The target is the bacterial hydrogenase assembly protein HypC: MCLAIPGKLVAITEELDETFRIGKVSFDGIMKKVNLTMVPEAKAGDYVLVHVGAAIQVVDEAEARETFDLLKKMGELDELTP

The starting design is a 93-residue minibinder: SSEAERVLRRQRRRLGDLYEKERKVMRRIRRGLRRRVRRILRKKEEGEEEESEEVKKEIEKLRKRYERMIEMMPEDMKETLRFMLEQYLELLQ

Predicted complex (target, then binder):
Amino acid sequence: MCLAIPGKLVAITEELDETFRIGKVSFDGIMKKVNLTMVPEAKAGDYVLVHVGAAIQVVDEAEARETFDLLKKMGELDELTP
Amino acid sequence: SSEAERVLRRQRRRLGDLYEKERKVMRRIRRGLRRRVRRILRKKEEGEEEESEEVKKEIEKLRKRYERMIEMMPEDMKETLRFMLEQYLELLQ
Repeated sequence: MCLAIPGKLVAITEELDETFRIGKVSFDGIMKKVNLTMVPEAKAGDYVLVHVGAAIQVVDEAEARETFDLLKKMGELDELTP
Repeated sequence: SSEAERVLRRQRRRLGDLYEKERKVMRRIRRGLRRRVRRILRKKEEGEEEESEEVKKEIEKLRKRYERMIEMMPEDMKETLRFMLEQYLELLQ
């Protein structure tokens, strides 16, 4: 099972209707395109948990940092590599 | 450790909620599609032969727009969304 990796939403880059949104998310400097459709409340500057290319939850910075650090220690960040 | 257990438990909870979030998104997309299809049906019932050509173009535009949207969705939702789109487009034939 893949875990959800937190990252910072840098910019919303594509929008189709009120429902579909794509954003650029930074995972400690590594940029990925992320589907934002399930988090309509997300704004640039927010932290989001990303599971298999889709943001599933907006979280605060403290939770994001805590989670990211643990996943890094556990070696669970492999999906971020090119 | 207890910190690691707390984080992982929170992870499992948020991932466990994913199905319900996907269902909410599916319902939102269905409502929008139903509304658009209903609008086209009204035009088709009121139209003459010349307006029938405009209706055909509108249906194709709707299909292309939703196909593009579906391709940008998470992979586990695509098959269901494609099925939903075809069911609603069938109402327009």

The binder's first helix runs from a target helix carrying E63, E66 and L70, past the target's L3 and A4, and across a largely nonpolar surface around L49, H51, I56 and M38. Its second helix and the following loop meet the target near F20, I22 and N35.

All structures and binding effects described here are computed rather than measured. Each variant is made from, and compared with, the best design so far, called the template. Replacements always refer to binder residues.

## Variant 1: positions 11, 21 and 22

Q11→M, K21→Q and E22→G together are predicted to weaken binding greatly. Binder Q11 and K21 originally hydrogen-bond to the target backbone at A4 and I56, respectively. Methionine adds contact with target L71 but cannot donate that hydrogen bond, while the new glutamine only grazes I56. Losing both bonds is a plausible cause, and glycine may also loosen the helix. The starting design remains the template.

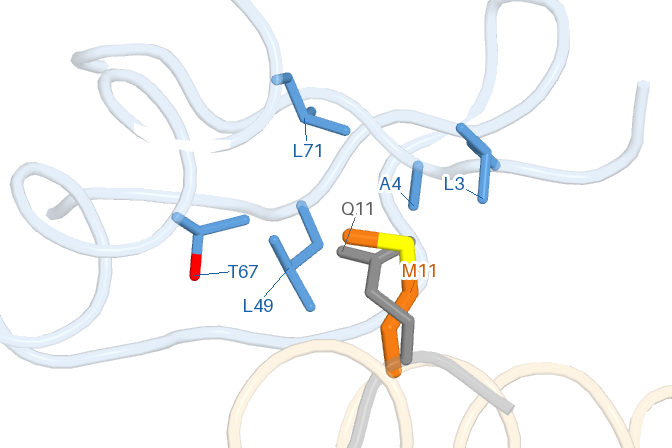
Q11→M is shown with the old side chain gray, the new one orange, and target L3, A4 and L71 blue. Each close-up shows one of several predicted models, with close polar atoms joined by dashes; the text goes by what most predictions agree on, which may be fewer bonds.

## Variant 2: positions 10, 22 and 68

With R10→Y, E22→D and R68→A, computed binding drops sharply. No reliable complex emerges, so only the old contacts offer clues. Binder R10 forms salt bridges with target E63 and E66, which neutral tyrosine cannot reproduce. The other two positions had little or no contact, making R10 the leading suspect.

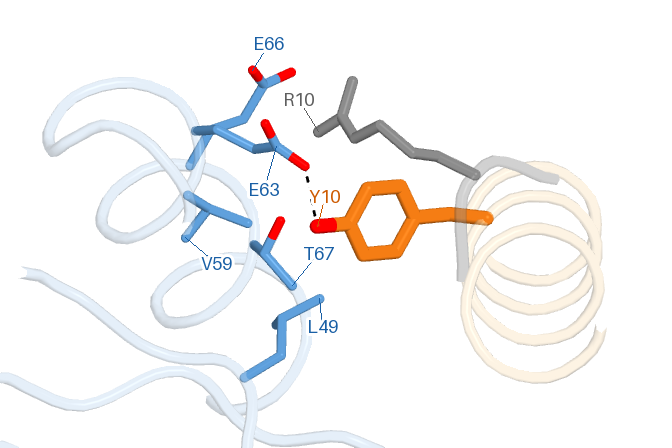
R10→Y appears beside target E63, E66 and T67.

## Variant 3: positions 11 and 29

The modelled interaction gets weaker with Q11→W and I29→T. Tryptophan spreads over target M1 through A4 but gives up the hydrogen bond to the A4 backbone. Position 29 shifts from target T19 to F20. Broader contact may be poor compensation for a well-placed polar bond, though threonine could share the blame.

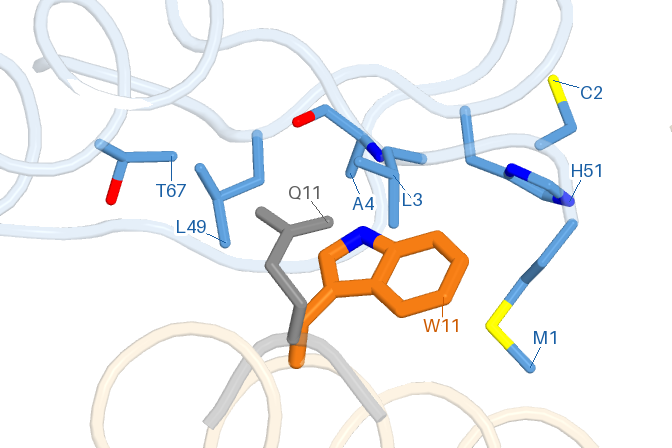
Q11→W is drawn with target M1, C2, L3 and A4.

## Variant 4: positions 18 and 72

L18→I and M72→E are predicted to strengthen binding. Glutamate keeps methionine's contact with target I22 and its backbone hydrogen bond to N35, and adds a salt bridge to target K33. Isoleucine stays against target I56 while exchanging M38 for H51. The new charge pair is an appealing explanation, although its effect is not isolated. Both replacements enter the template.

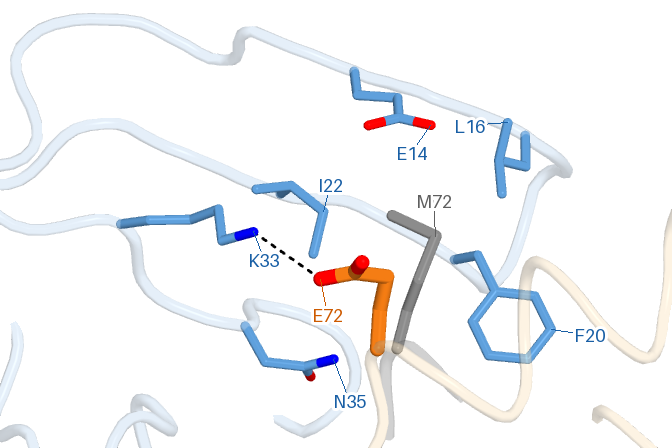
M72→E is shown near target I22, K33 and N35.

## Variant 5: positions 14, 18 and 25

R14→Y, I18→L and V25→A leave computed binding about the same. Tyrosine retains contact with target L49 and Q57, and offers E63 a hydrogen bond in place of a salt bridge. Leucine returns to target M38, which the shorter alanine at 25 relinquishes. These exchanges may cancel, or each may matter little. The template stays as it is.

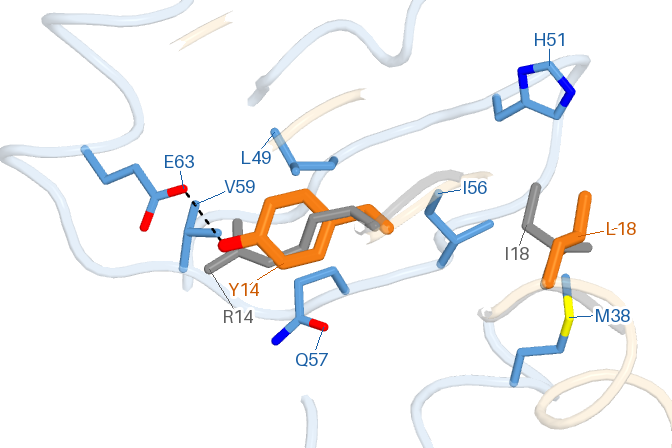
R14→Y and I18→L appear with target M38, L49, I56 and E63.

## Variant 6: positions 14 and 21

R14→T with K21→D makes the modelled interaction much weaker, and the binder cannot be placed with confidence. Threonine is probably too short to span target L49, Q57 and E63 as arginine does. Aspartate lacks both lysine's long carbon chain and the hydrogen-bond donor that meets the target's I56 backbone.

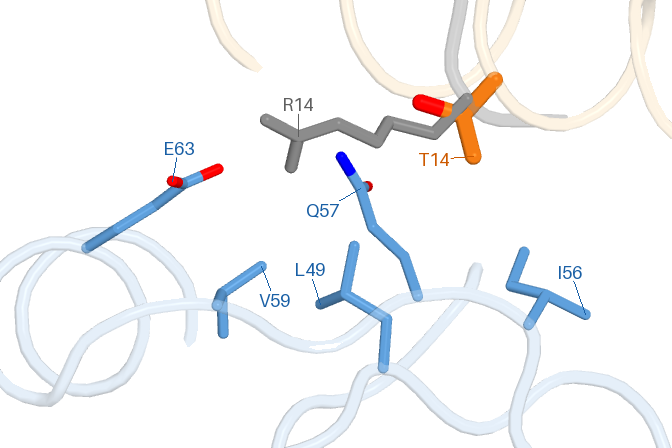
R14→T is drawn beside target L49, Q57 and E63.

## Variant 7: positions 15 and 28

Computed binding falls steeply with L15→H and R28→F, leaving no dependable bound structure. In the template, L15 rests against target H51, whereas R28 only skims target T19, T37 and P40. A polar ring may suit the leucine's site poorly, but the two replacements cannot be separated.

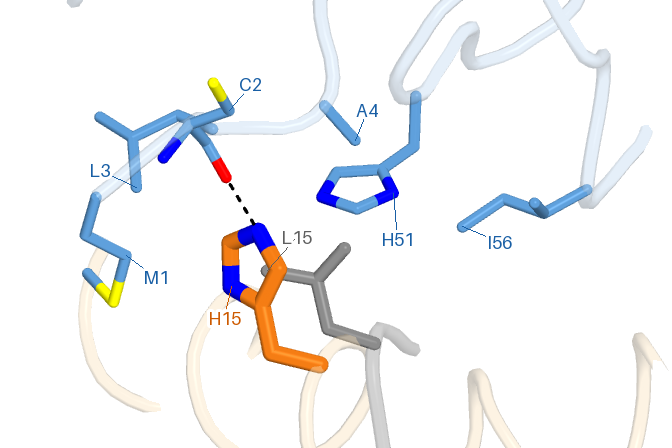
L15→H is shown among target M1, H51 and I56.

## Variant 8: positions 11, 21 and 69

Q11→I, K21→M and M69→L are predicted to weaken binding severely. The bound arrangement is uncertain, but nonpolar side chains at 11 and 21 cannot make the hydrogen bonds to the target backbone, the same pair lost in variant 1. Branched leucine might also fit target L16 and F20 less well than flexible methionine.

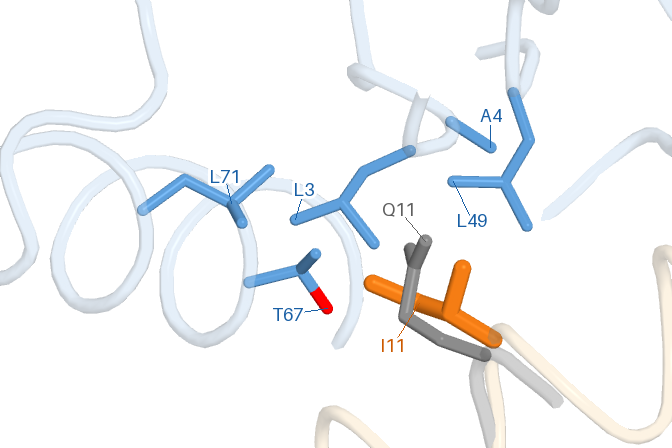
Q11→I appears with target L3, A4 and T67.

## Variant 9: positions 14 and 28

After R14→K and R28→N, computed binding goes down. Lysine preserves the contacts with target L49 and Q57 and the salt bridge to E63, and asparagine settles against target T19. The contacts do not explain this loss.

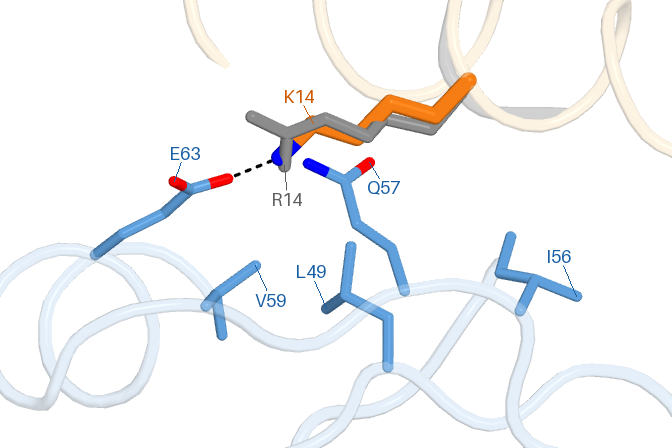
R14→K is shown near target L49, Q57 and E63.

## Variant 10: positions 4, 11 and 15

The modelled interaction becomes far weaker with A4→R, Q11→I and L15→F, and no trustworthy complex results. Binder A4 and L15 previously met target L70 and H51, respectively, so larger side chains may crowd those sites. Isoleucine again removes the group that bonds to the target's A4 backbone.

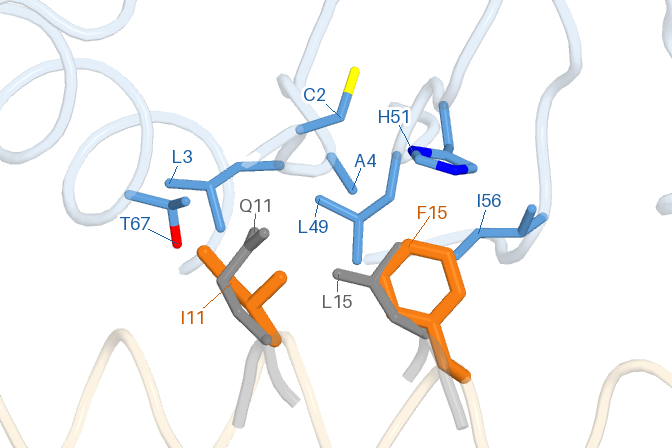
L15→F and Q11→I are drawn with target L3, A4 and H51.

## Variant 11: positions 14 and 69

Computed binding goes up with R14→Y and M69→Y. Binder Y14 lies across target L49, Q57, V59 and E63, hydrogen-bonding to E63 where arginine made a salt bridge. Binder Y69 keeps methionine's contacts with target L16 and F20 and adds a hydrogen bond to D17.

Both sites pair nonpolar surface with an acidic residue, a natural setting for tyrosine's ring and hydroxyl. Since R14→Y also appeared in the neutral variant 5, Y69 may contribute more, but the accompanying replacements differ. Both tyrosines join the template.

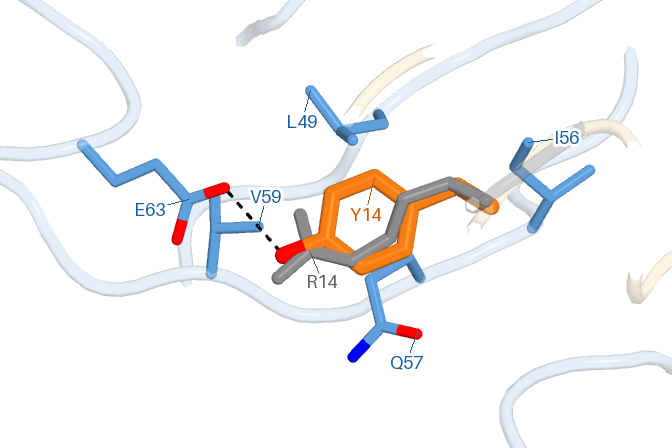
R14→Y appears among target L49, Q57, V59 and E63.

## Variant 12: positions 3 and 74

E3→R and P74→I are predicted to weaken binding greatly. Arginine turns a like-charge encounter with target E66 into a salt bridge, which looks favorable. However, isoleucine loses proline's light contact with target M38 and A54, binder Y69 loses its bond to target D17, and binder E72 leaves target I22. Removing a rigid proline may rearrange the loop and its neighbors, outweighing the new charge pair.

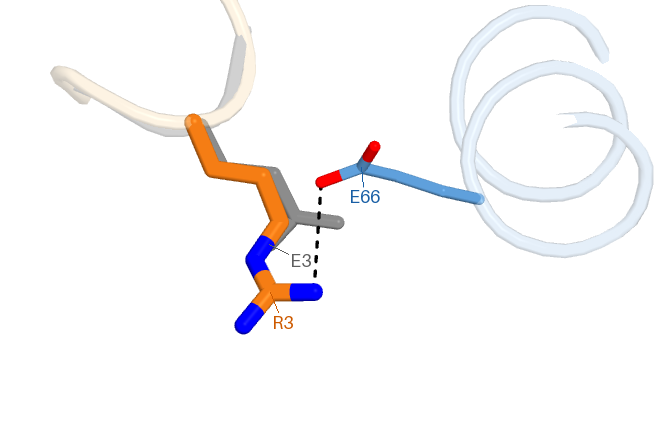
E3→R is shown beside target E66.

## Variant 13: positions 11, 29 and 72

With Q11→Y, I29→K and E72→L, computed binding goes far down, and the binder finds no convincing placement. Leucine cannot form the salt bridge to target K33, and tyrosine probably cannot copy glutamine's bond to the target's A4 backbone. Binder I29 had only marginal contact, so it is a less obvious cause.

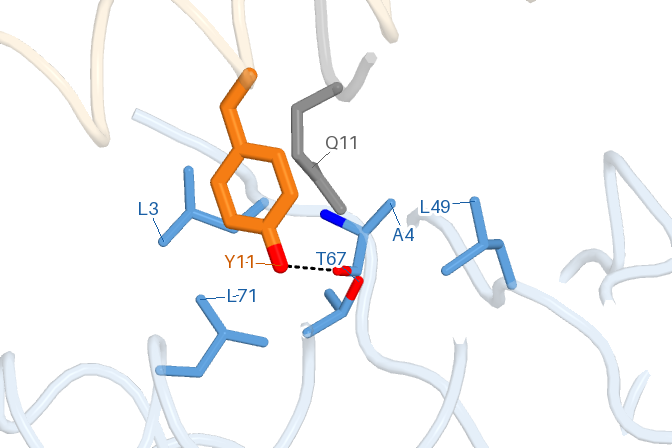
Q11→Y is drawn near target L3, A4 and L71.

## Variant 14: positions 7, 69 and 72

V7→L, Y69→M and E72→M make the modelled interaction weaker. The restored methionines supply nonpolar contact but forfeit the hydrogen bond to target D17 and the salt bridge to K33. Leucine reaches target L71 and M74, yet nearby binder A4, R6 and L8 lose contacts, suggesting that its extra bulk displaces the helix. Either region could account for the decline.

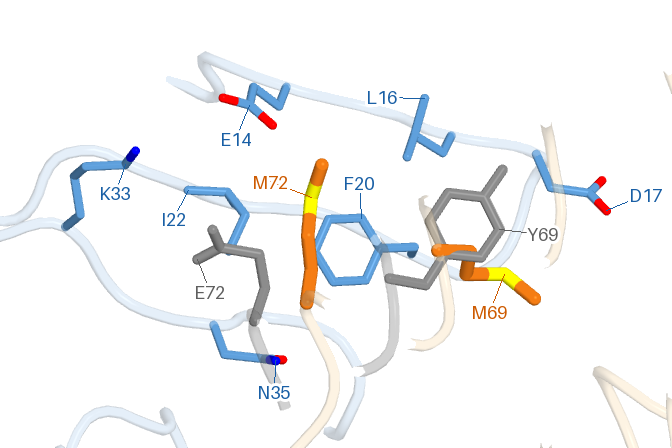
E72→M and Y69→M appear with target D17, F20, I22 and K33.

## Variant 15: positions 25 and 69

Computed binding drops a long way with V25→G and Y69→H. Glycine leaves only faint contact with target T37 and M38 and may destabilize the first helix. Histidine stays against target L16 and F20 and reaches I22, but loses the bond to D17. The template is kept.

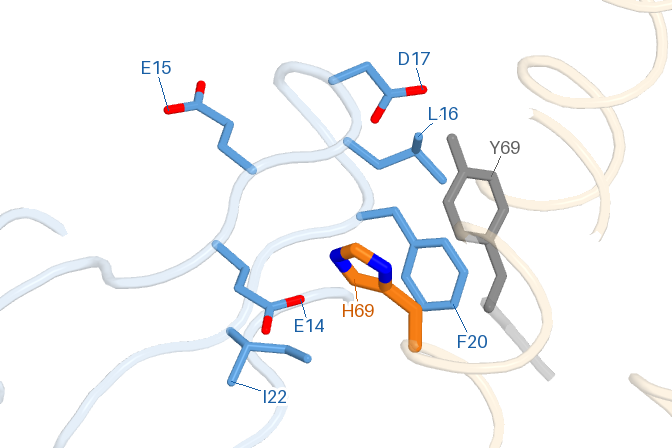
Y69→H is shown with target L16, D17, F20 and I22.

## Variant 16: positions 18, 25 and 65

The modelled interaction gets stronger with I18→L, V25→A and R65→E. Leucine trades target H51 for M38, alanine withdraws from target T37 and M38, and glutamate rests against target L16, which arginine only brushed. The first two replacements also occurred in the neutral variant 5, hinting at a role for E65, though the templates differ.

Binder Y69 loses its bond to target D17 here too. Neither that loss nor reduced contact at 25 therefore seems enough to explain variant 15, which leaves glycine's flexibility or histidine's fit as candidates. All three replacements are carried forward.

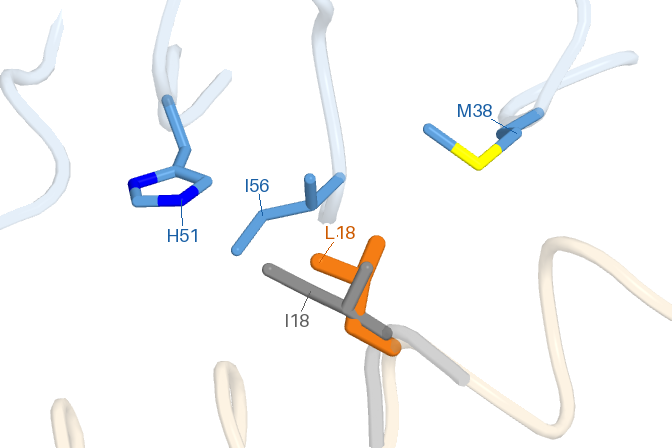
I18→L is drawn among target M38, H51 and I56.

## What HypC wants from a binder

Variant 16 is the best design overall, predicted to bind far more strongly than the start: SSEAERVLRRQRRYLGDLYEKERKAMRRIRRGLRRRVRRILRKKEEGEEEESEEVKKEIEKLRKEYERYIEEMPEDMKETLRFMLEQYLELLQ

Its net replacements are R14→Y, V25→A, R65→E, M69→Y and M72→E.

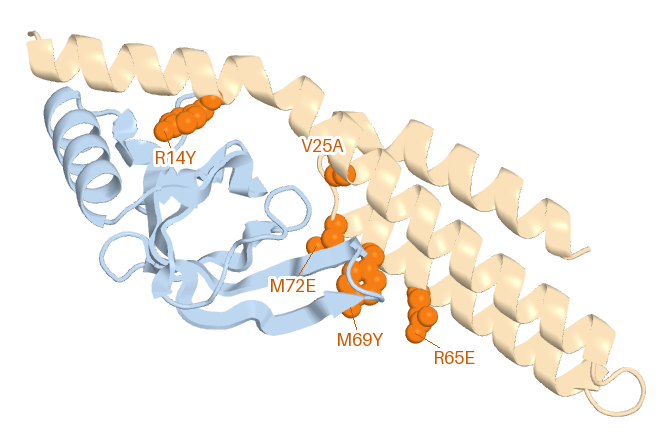
The final complex shows the target pale blue, the binder pale orange, and side chains that differ from the start as orange spheres.

Along the binder's first helix, the predictions favor arginines at 6 and 10 facing the acidic patch of target E63 and E66, with compact nonpolar residues at 4 and 7 against target L70. They favor Q11 and K21 as hydrogen-bond partners for the target backbone, tyrosine at 14 between target L49 and E63, and aliphatic side chains at 15 and 18 around target H51, I56 and M38. Alanine suffices at 25.

On the second helix, they favor tyrosine at 69 against target L16 and F20, now hydrogen-bonded to target E14, together with glutamate at 72 opposite target K33 and glutamate at 65 beside target L16.

The predictions argue against nonpolar or aromatic residues at 11, losing R10 or K21, rings at 15, glycine within the first helix, and replacing the loop proline at 74. Every variant combines replacements, so these preferences are inferences, best supported where a pattern recurs, as at binder positions 11 and 21.